# Recognizing the neurocan Link domain with a helical minibinder

The Link domain of mouse neurocan core protein poses a mixed chemical problem. Aromatic rings and aliphatic side chains share its surface with arginines, hydroxyls and exposed backbone, and a partner must compensate any polar group that it strips of water.

Target: GGEVFYVGPARRLTLAGARAQCQRQGAALASVGQLHLAWHEGLDQCDPGWLADGSVRYPIQTPRRRCGGPAPGVRTVYRFANRTGFPAPGARFDAYCFR

Starting 94-residue binder: RSERARRRAAAIGDEVLALLEKYFPSDPSPEERARRRESLADFFYNVGPLTERERRLALRLMRRIAREAPGLTSDEAKDRFLNEYARIIKKLRQ

Here is the predicted structure of the unmutated complex.
Amino acid sequence: GGEVFYVGPARRLTLAGARAQCQRQGAALASVGQLHLAWHEGLDQCDPGWLADGSVRYPIQTPRRRCGGPAPGVRTVYRFANRTGFPAPGARFDAYCFR
Amino acid sequence: RSERARRRAAAIGDEVLALLEKYFPSDPSPEERARRRESLADFFYNVGPLTERERRLALRLMRRIAREAPGLTSDEAKDRFLNEYARIIKKLRQ
């Protein structure tokens, strides 16, 4: 099995940048299922990051004031106006990579 | 070797997708539908083999989400399902 890891560079990444960043580290953007498995195994990171499908999510074990909802889980960033989970590819976030 | 696991995951994913479409109709493009189908298959593949009880719980959970939160978009309902089912599985497999 592989490993999901968080990448939070000083300058946040477009979707294409996130894909390239994972590739530079010998990885690929994580799938949603890979992120859920990592969450199941304890991954807890407050920062939203790109996934392979172009969604932006973050895994929460312990909800806290700055992030997470009322319960643990993998949270999705939704576009405000459309409530879609797929921000524009030029928007900037961190990344979750799978290697 | 993992081909059987992928077929089983896709089958369960398709059952959940059918309920998602029934309760949260969205008239998706073929691309959007394919993405949702792939996402569900991917999720169940990473969960690993399900017992019959775990499978029935997945279907029951989708029906419950539809009853309790009918105002969700199809994508929100799918994400709610993934999140809540992951928590159920974590608890059951402790």
């Amino acid at each position: 099995g592989g490993e999901v890891f968080y990448v939070g560079p000083a300058r946040r990444l477009t979707l294409a940048g996130a894909r390239a960043q994972c590739q530079r580290q010998g990885a690929a953007l994580a799938s949603v299922g890979q992120l859920h498995l990592a969450w199941h195994e304890g991954l807890d990171q407050c920062d939203p990051g790109w996934l392979a499908d172009g969604s932006v999510r973050y895994p929460i074990q312990t909800p806290r004031r700055r992030c997470g909802g009322p319960a643990p889980g993998v949270r999705t960033v939704y576009r405000f106006a459309n409530r879609t989970g797929f921000p524009a590819p030029g928007a900037r976030f961190d990344a979750y990579c799978f290697r | 070797r993992s081909e059987r696991a992928r077929r089983r995951a896709a089958a369960i994913g398709d059952e959940v997708l059918a309920l998602l479409e029934k309760y949260f109709p969205s008239d998706p493009s073929p691309e959007e539908r394919a993405r949702r189908r792939e996402s569900l298959a991917d999720f169940f593949y990473n969960v690993g083999p399900l017992t019959e009880r775990e499978r029935r719980l997945a279907l029951r959970l989708m029906r419950r989400i539809a009853r309790e939160a009918p105002g969700l978009t199809s994508d929100e309902a799918k994400d709610r399902f993934l999140n809540e089912y992951a928590r159920i599985i974590k608890k059951l497999r402790q």

All structures and binding outcomes here are computed predictions, not measurements.

Initially, binder helix 2 meets target Ser31, Gly33, Gln34, His36 and Phe86. Helix 4 runs from target Arg83, Tyr78 and Arg57 to Trp39 and His40. Each round modifies the template, the best design so far.

## Round 1: Tyr23 to Glu, Val47 to Ile, Ser74 to Ala, Ala86 to Met

The binder carrying these substitutions is predicted to outperform the starting design, and becomes the template. On helix 4, Ala86 touches only target Trp39, whereas methionine also reaches His36 and His40. Its flexible side chain plausibly fits among these rings. The other positions make no lasting contact, although their contributions cannot be excluded.

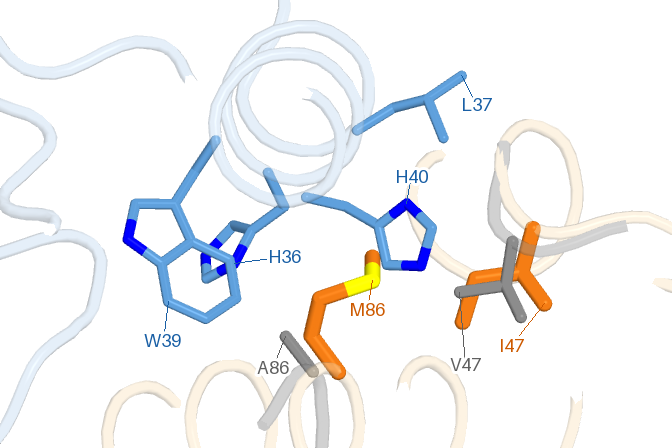
Binder Ala86 to Met and Val47 to Ile, with old side chains gray, new ones orange, and target His36, Leu37, Trp39 and His40 blue. These views use one predicted model apiece and draw its polar contacts as dashes; a bond that most other predictions lack is treated as absent in the text.

## Round 2: Ser39 to Trp, Asn46 to His, Leu72 to Trp

Following these substitutions, the binder is expected to bind far less tightly, and no reliable complex emerges. In the template, helix 2 sets Asn46 against target Gly33 and Gln34, while binder Ser39 and Leu72 graze target Val32 and Arg83, respectively. Bulky rings may not fit there.

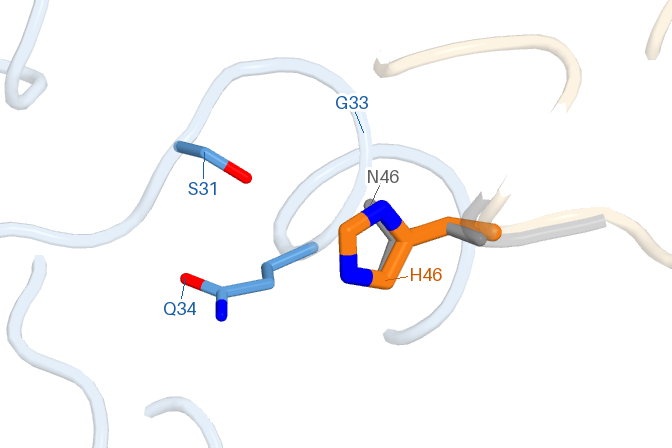
Binder Asn46 to His, with target Ser31, Gly33 and Gln34.

## Round 3: Phe43 to Gln, Asn46 to His, Asp75 to Asn

This variant's modeled complex is far weaker than the template's, and its geometry is uncertain. Glutamine removes the helix 2 ring that rests on target His36, and asparagine neutralizes a side chain skirting target Tyr78 and Thr84. Binder His46 recurs, making it suspect, but it is not tested alone.

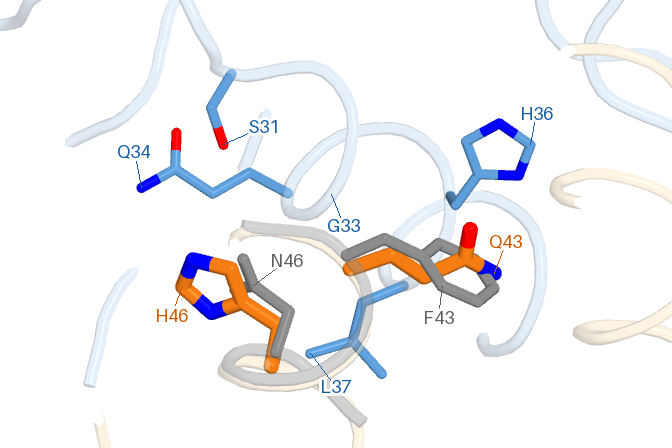
Binder Asn46 to His and Phe43 to Gln, with target Gly33, Gln34 and His36.

## Round 4: Arg35 to Ala, Glu76 to Phe, Asn83 to Ile

Placed in the template, these substitutions shift predicted binding very unfavorably, leaving no dependable pose. They remove the side chains that lie against target Phe86, form a salt bridge with target Arg83, and hydrogen-bond to the target's Val74 backbone. Hydrocarbon cannot reproduce either polar interaction, which may explain the loss.

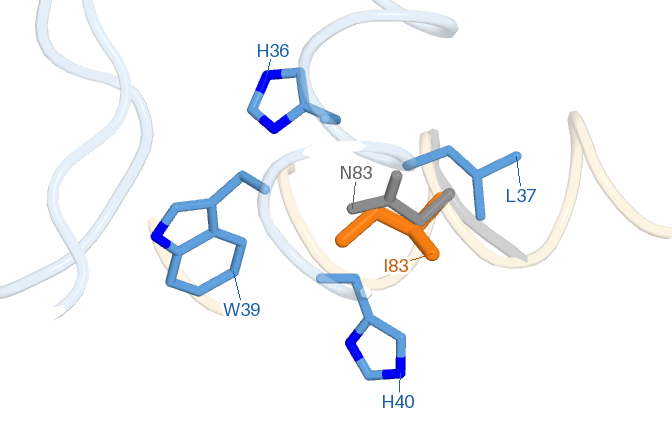
Binder Asn83 to Ile, with the old binder laid onto the new pose, and target His36, Leu37, Trp39 and His40.

## Round 5: Pro49 to Phe, Asp75 to Val, Leu82 to Phe, Met86 to Ala

This set is likely a wash for predicted binding, so the template stays. Ala86 gives up target His36 and His40, while Phe82, a helical turn away, keeps leucine's contact with target His36 and adds Val32. The gain may offset the loss. Binder Val75 remains marginal, and loop residue 49 stays out of the interface.

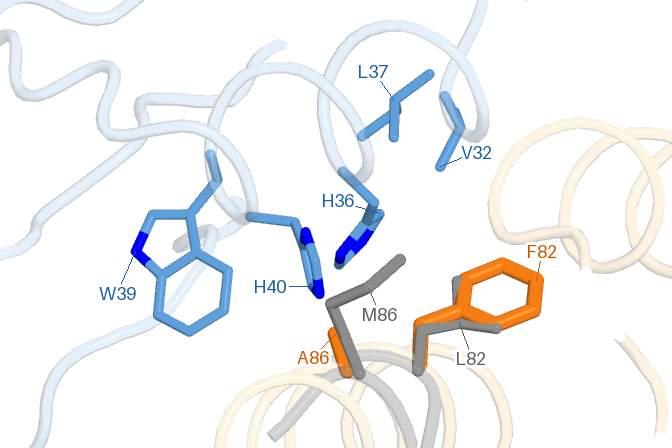
Binder Met86 to Ala and Leu82 to Phe, with target Val32, His36, Trp39 and His40.

## Round 6: Leu17 to Asp, Asp79 to Ile, Met86 to Ala, Arg87 to Leu

Against the template, this set's computed standing is far lower, with no credible placement. On helix 4, Asp79 pairs with target Arg57 and hydrogen-bonds to Thr76 and Tyr78. Isoleucine can do neither, a plausible cause, although the shortened residue 86 or the new charge in helix 1 could contribute.

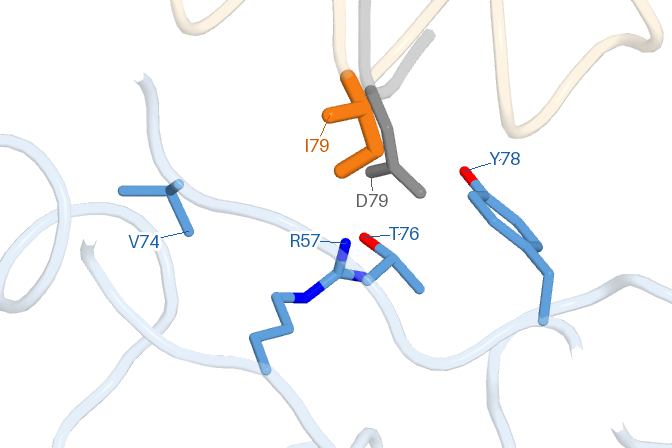
Binder Asp79 to Ile, with target Arg57, Thr76 and Tyr78.

## Round 7: Arg35 to Leu, Phe43 to Thr, Gly71 to Leu, Leu82 to Gln

The binder carrying these changes is predicted to underperform the template badly, and its position is unresolved. Binder Phe43 and Leu82 both lean on target His36, so polar replacements probably weaken that packing. The residues touching target Phe86 and making a backbone hydrogen bond to Arg83 change too.

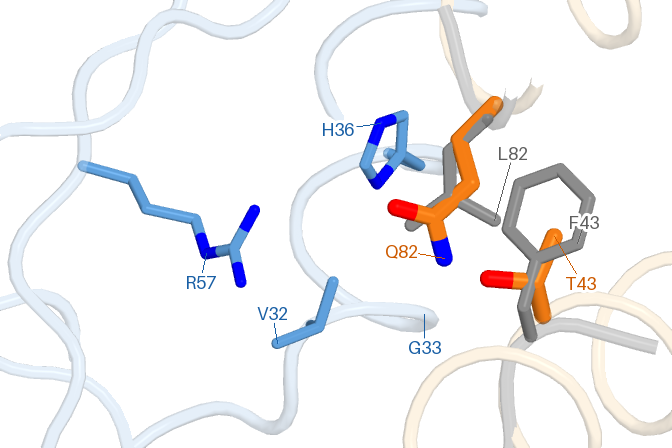
Binder Leu82 to Gln and Phe43 to Thr, with target Val32, Gly33 and His36.

## Round 8: Pro30 to Asp, Arg35 to Leu, Leu82 to Ile, Arg87 to Leu

After these substitutions, binding is expected to be much weaker. Binder Leu35 loses target Phe86, and Leu87 keeps target Trp39 but lacks arginine's hydrogen bond to the Pro72 backbone. Ile82 still meets target His36, though its β-branching may suit the helix poorly. Binder Asp30 makes no stable contact, and Asp75 gains target Tyr78 and Thr84. No single cause is isolated.

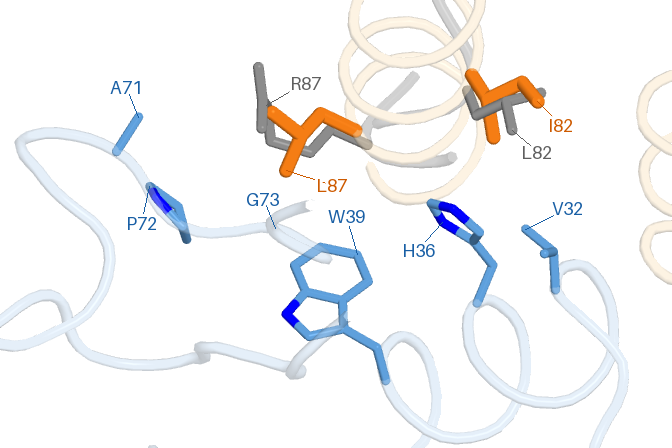
Binder Arg87 to Leu and Leu82 to Ile, with target His36, Trp39 and Pro72.

## Round 9: Ser39 to Thr, Arg53 to Glu, Leu82 to Met

The modeled complex is tighter, and this variant becomes the template. Threonine's extra methyl turns a glancing approach to target Val32 into packing, while Met82 reaches the same valine and retains target His36. Covering this nonpolar side chain from both helices probably helps, though the credit cannot be divided. Glu53, on helix 3, lies outside the interface.

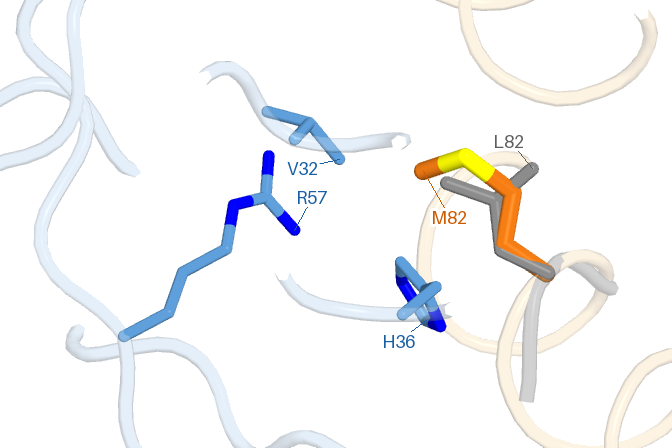
Binder Leu82 to Met, with target Val32, His36 and Arg57.

## Round 10: Thr39 to Ile, Glu54 to Ser, Met86 to Ala, Arg87 to Glu

Introduced into the template, these changes sharply worsen predicted binding. Ile39 retains target Val32, but Ala86 abandons target His36 and His40, and Glu87 sets a carboxylate against target Trp39 without bonding to Pro72. The binder's loop also releases target Arg83. New contacts from binder Ile47 and Lys90 apparently fail to compensate.

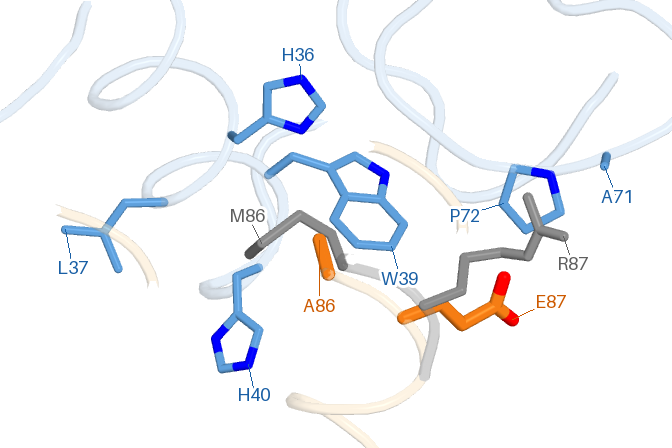
Binder Met86 to Ala and Arg87 to Glu, with target His36, Trp39, His40 and Pro72.

## Round 11: Arg35 to Ile, Thr39 to Leu, Met82 to Thr

This combination is likely a large setback for predicted binding, and yields no trustworthy structure. Both binder residues covering target Val32 change, as does the partner of target Phe86. Threonine at 82 is probably too short to span target Val32 and His36.

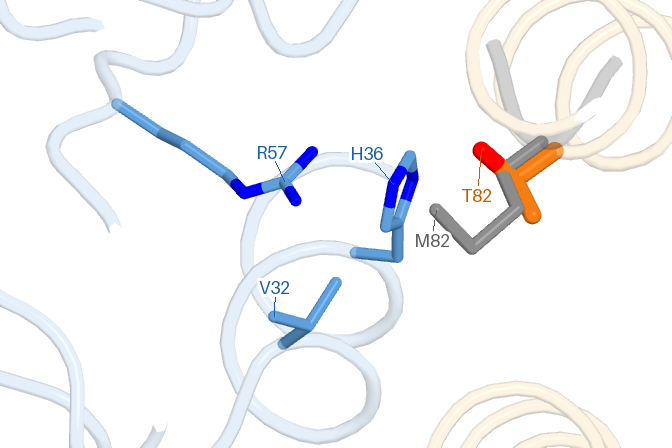
Binder Met82 to Thr, with target Val32, His36 and Arg57.

## Round 12: Asn46 to Ser, Gly71 to Gln, Met86 to Leu

In computed binding, this set stands far below the template. Leu86 touches the same target rings as methionine, but Ser46 loses target Gln34, and Gln71 loses the loop's backbone hydrogen bond to target Arg83. Binder Met82 and Arg87 also slip off target His36 and Trp39, respectively, suggesting poorer seating despite new hydrogen bonds to target Asp53 and His40.

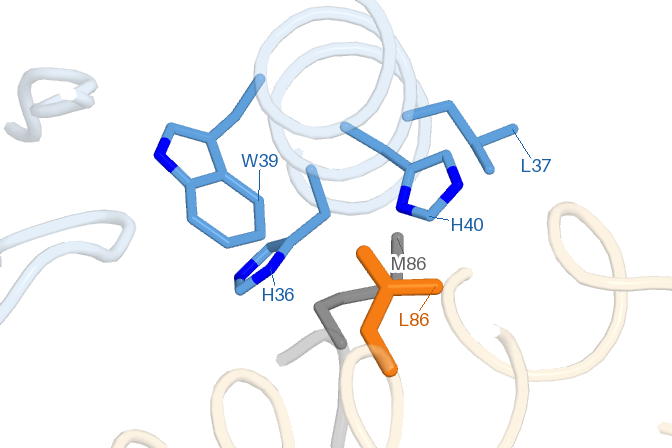
Binder Met86 to Leu, with target His36, Trp39 and His40.

## Round 13: Leu50 to Ile, Met82 to Leu, Arg87 to Leu

With these substitutions, the binder is predicted to underperform the template. Leu82 keeps target His36 but loses Val32, consistent with methionine's reach being useful. Leu87 retains target Trp39 without the Pro72 bond, and loop contacts with target Arg83 lapse. Binder residue 50 has no consistent partner in either form.

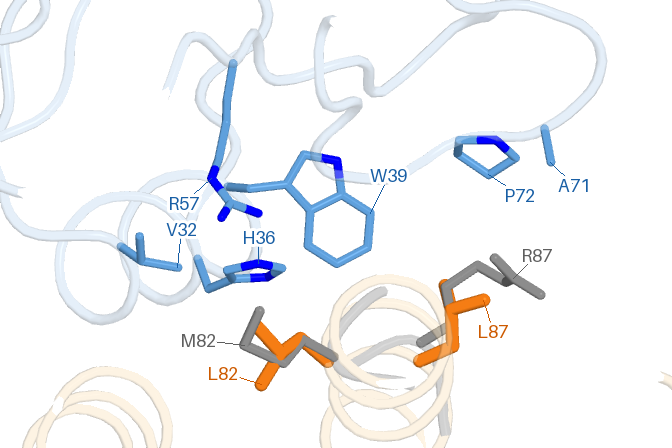
Binder Met82 to Leu and Arg87 to Leu, with target Val32, His36, Trp39 and Pro72.

## Round 14: Arg35 to Val, Asn46 to Met, Asn83 to Tyr, Arg87 to Phe

Following these changes, far looser binding is expected, with no convincing arrangement of the partners. Binder Asn46 and Asn83 lie against target Gly33 and Gly73, respectively, where the surface is essentially backbone. Larger replacements may crowd it and sacrifice the hydrogen bond to target Val74.

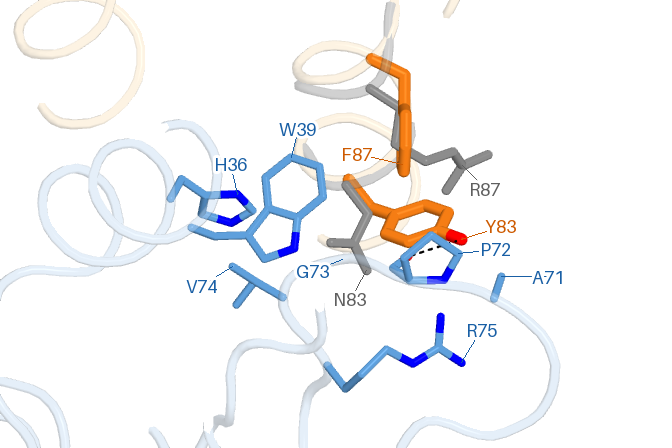
Binder Asn83 to Tyr and Arg87 to Phe, with target Trp39, Pro72, Gly73 and Val74.

## Round 15: Gly13 to Ala, Glu54 to Ser, Arg87 to Leu

The modeled complex is slightly tighter, making this variant the template. Leu87 again keeps target Trp39 and forfeits the Pro72 bond. Binder Ile47 gains target His36 and Leu37, and Asp75 gains target Thr84, while other contacts lapse, including Gly71's bond to target Arg83. These exchanges do not clearly explain the gain. Binder Ala13 and Ser54 lie outside the interface, though alanine may stabilize helix 1.

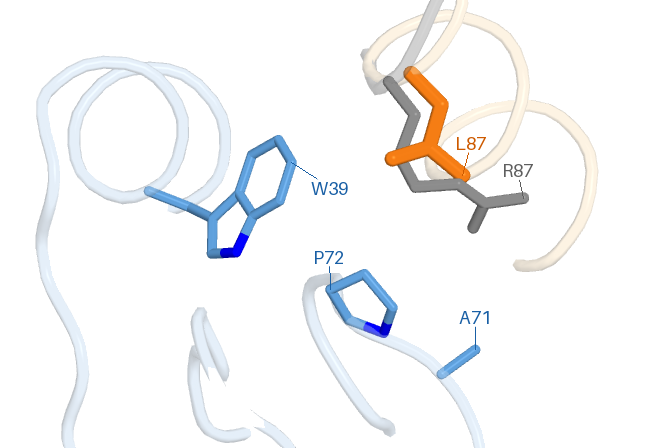
Binder Arg87 to Leu, with target Trp39, Ala71 and Pro72.

## Round 16: Phe43 to His, Thr73 to Gln, Glu76 to Val, Asp79 to Trp

In the template, these substitutions greatly weaken predicted binding and leave the pose in doubt. Removing the carboxylates at 76 and 79 eliminates the salt-bridge partners of target Arg83 and Arg57, a likely cost. The side chains at 43 and 73, which meet target His36 and Arg83, may share responsibility.

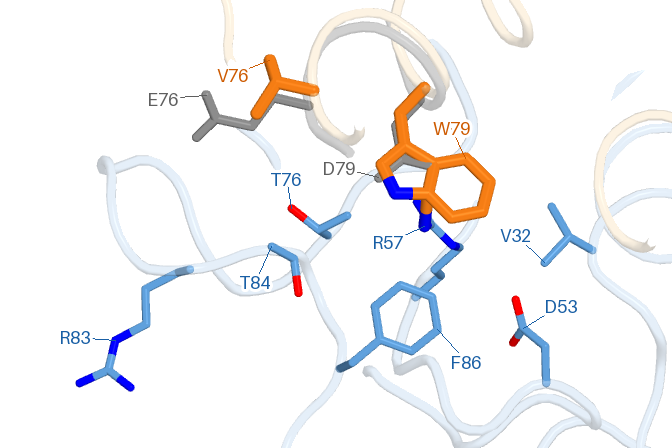
Binder Asp79 to Trp and Glu76 to Val, with target Arg57, Thr76 and Arg83.

## The resulting design and the site's preferences

The best design comes from round 15 and also carries the substitutions of rounds 1 and 9. It is predicted to bind far better than the start.

Final binder: RSERARRRAAAIADEVLALLEKEFPSDPSPEERARRRETLADFFYNIGPLTEESRRLALRLMRRIAREAPGLTADEAKDRFMNEYMLIIKKLRQ

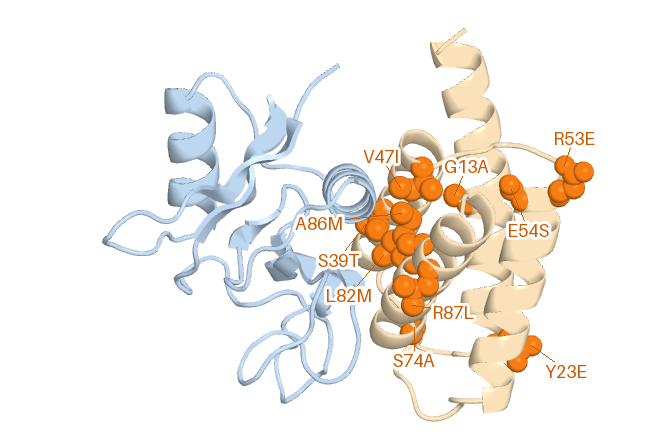
The final complex, with the target pale blue, the binder pale orange, and side chains that differ from the start as orange spheres.

The predictions favor nonpolar coverage of the target helix bearing Val32, His36, Trp39 and His40. Long, flexible methionines at binder positions 82 and 86 supply it, alongside compact Thr39, aromatic Phe43, Ile47 and the chain of Lys90. Position 87 can meet target Trp39 with arginine or leucine, depending on the accompanying substitutions.

They also favor keeping the polar partners: carboxylates at binder 76 and 79 for target Arg83 and Arg57, and small amides at 46 and 83 against the target backbone. Binder Asp42 bonds to target Ser31 and Gly33 but is never varied, and every set replacing binder Arg35, the partner of target Phe86, fares much worse.

The predictions disfavor hydrophobic replacements for those carboxylates, bulk at binder 39, 46 or 83, and polar residues at 43 or 82. Because every round combines substitutions, each of these preferences remains an inference.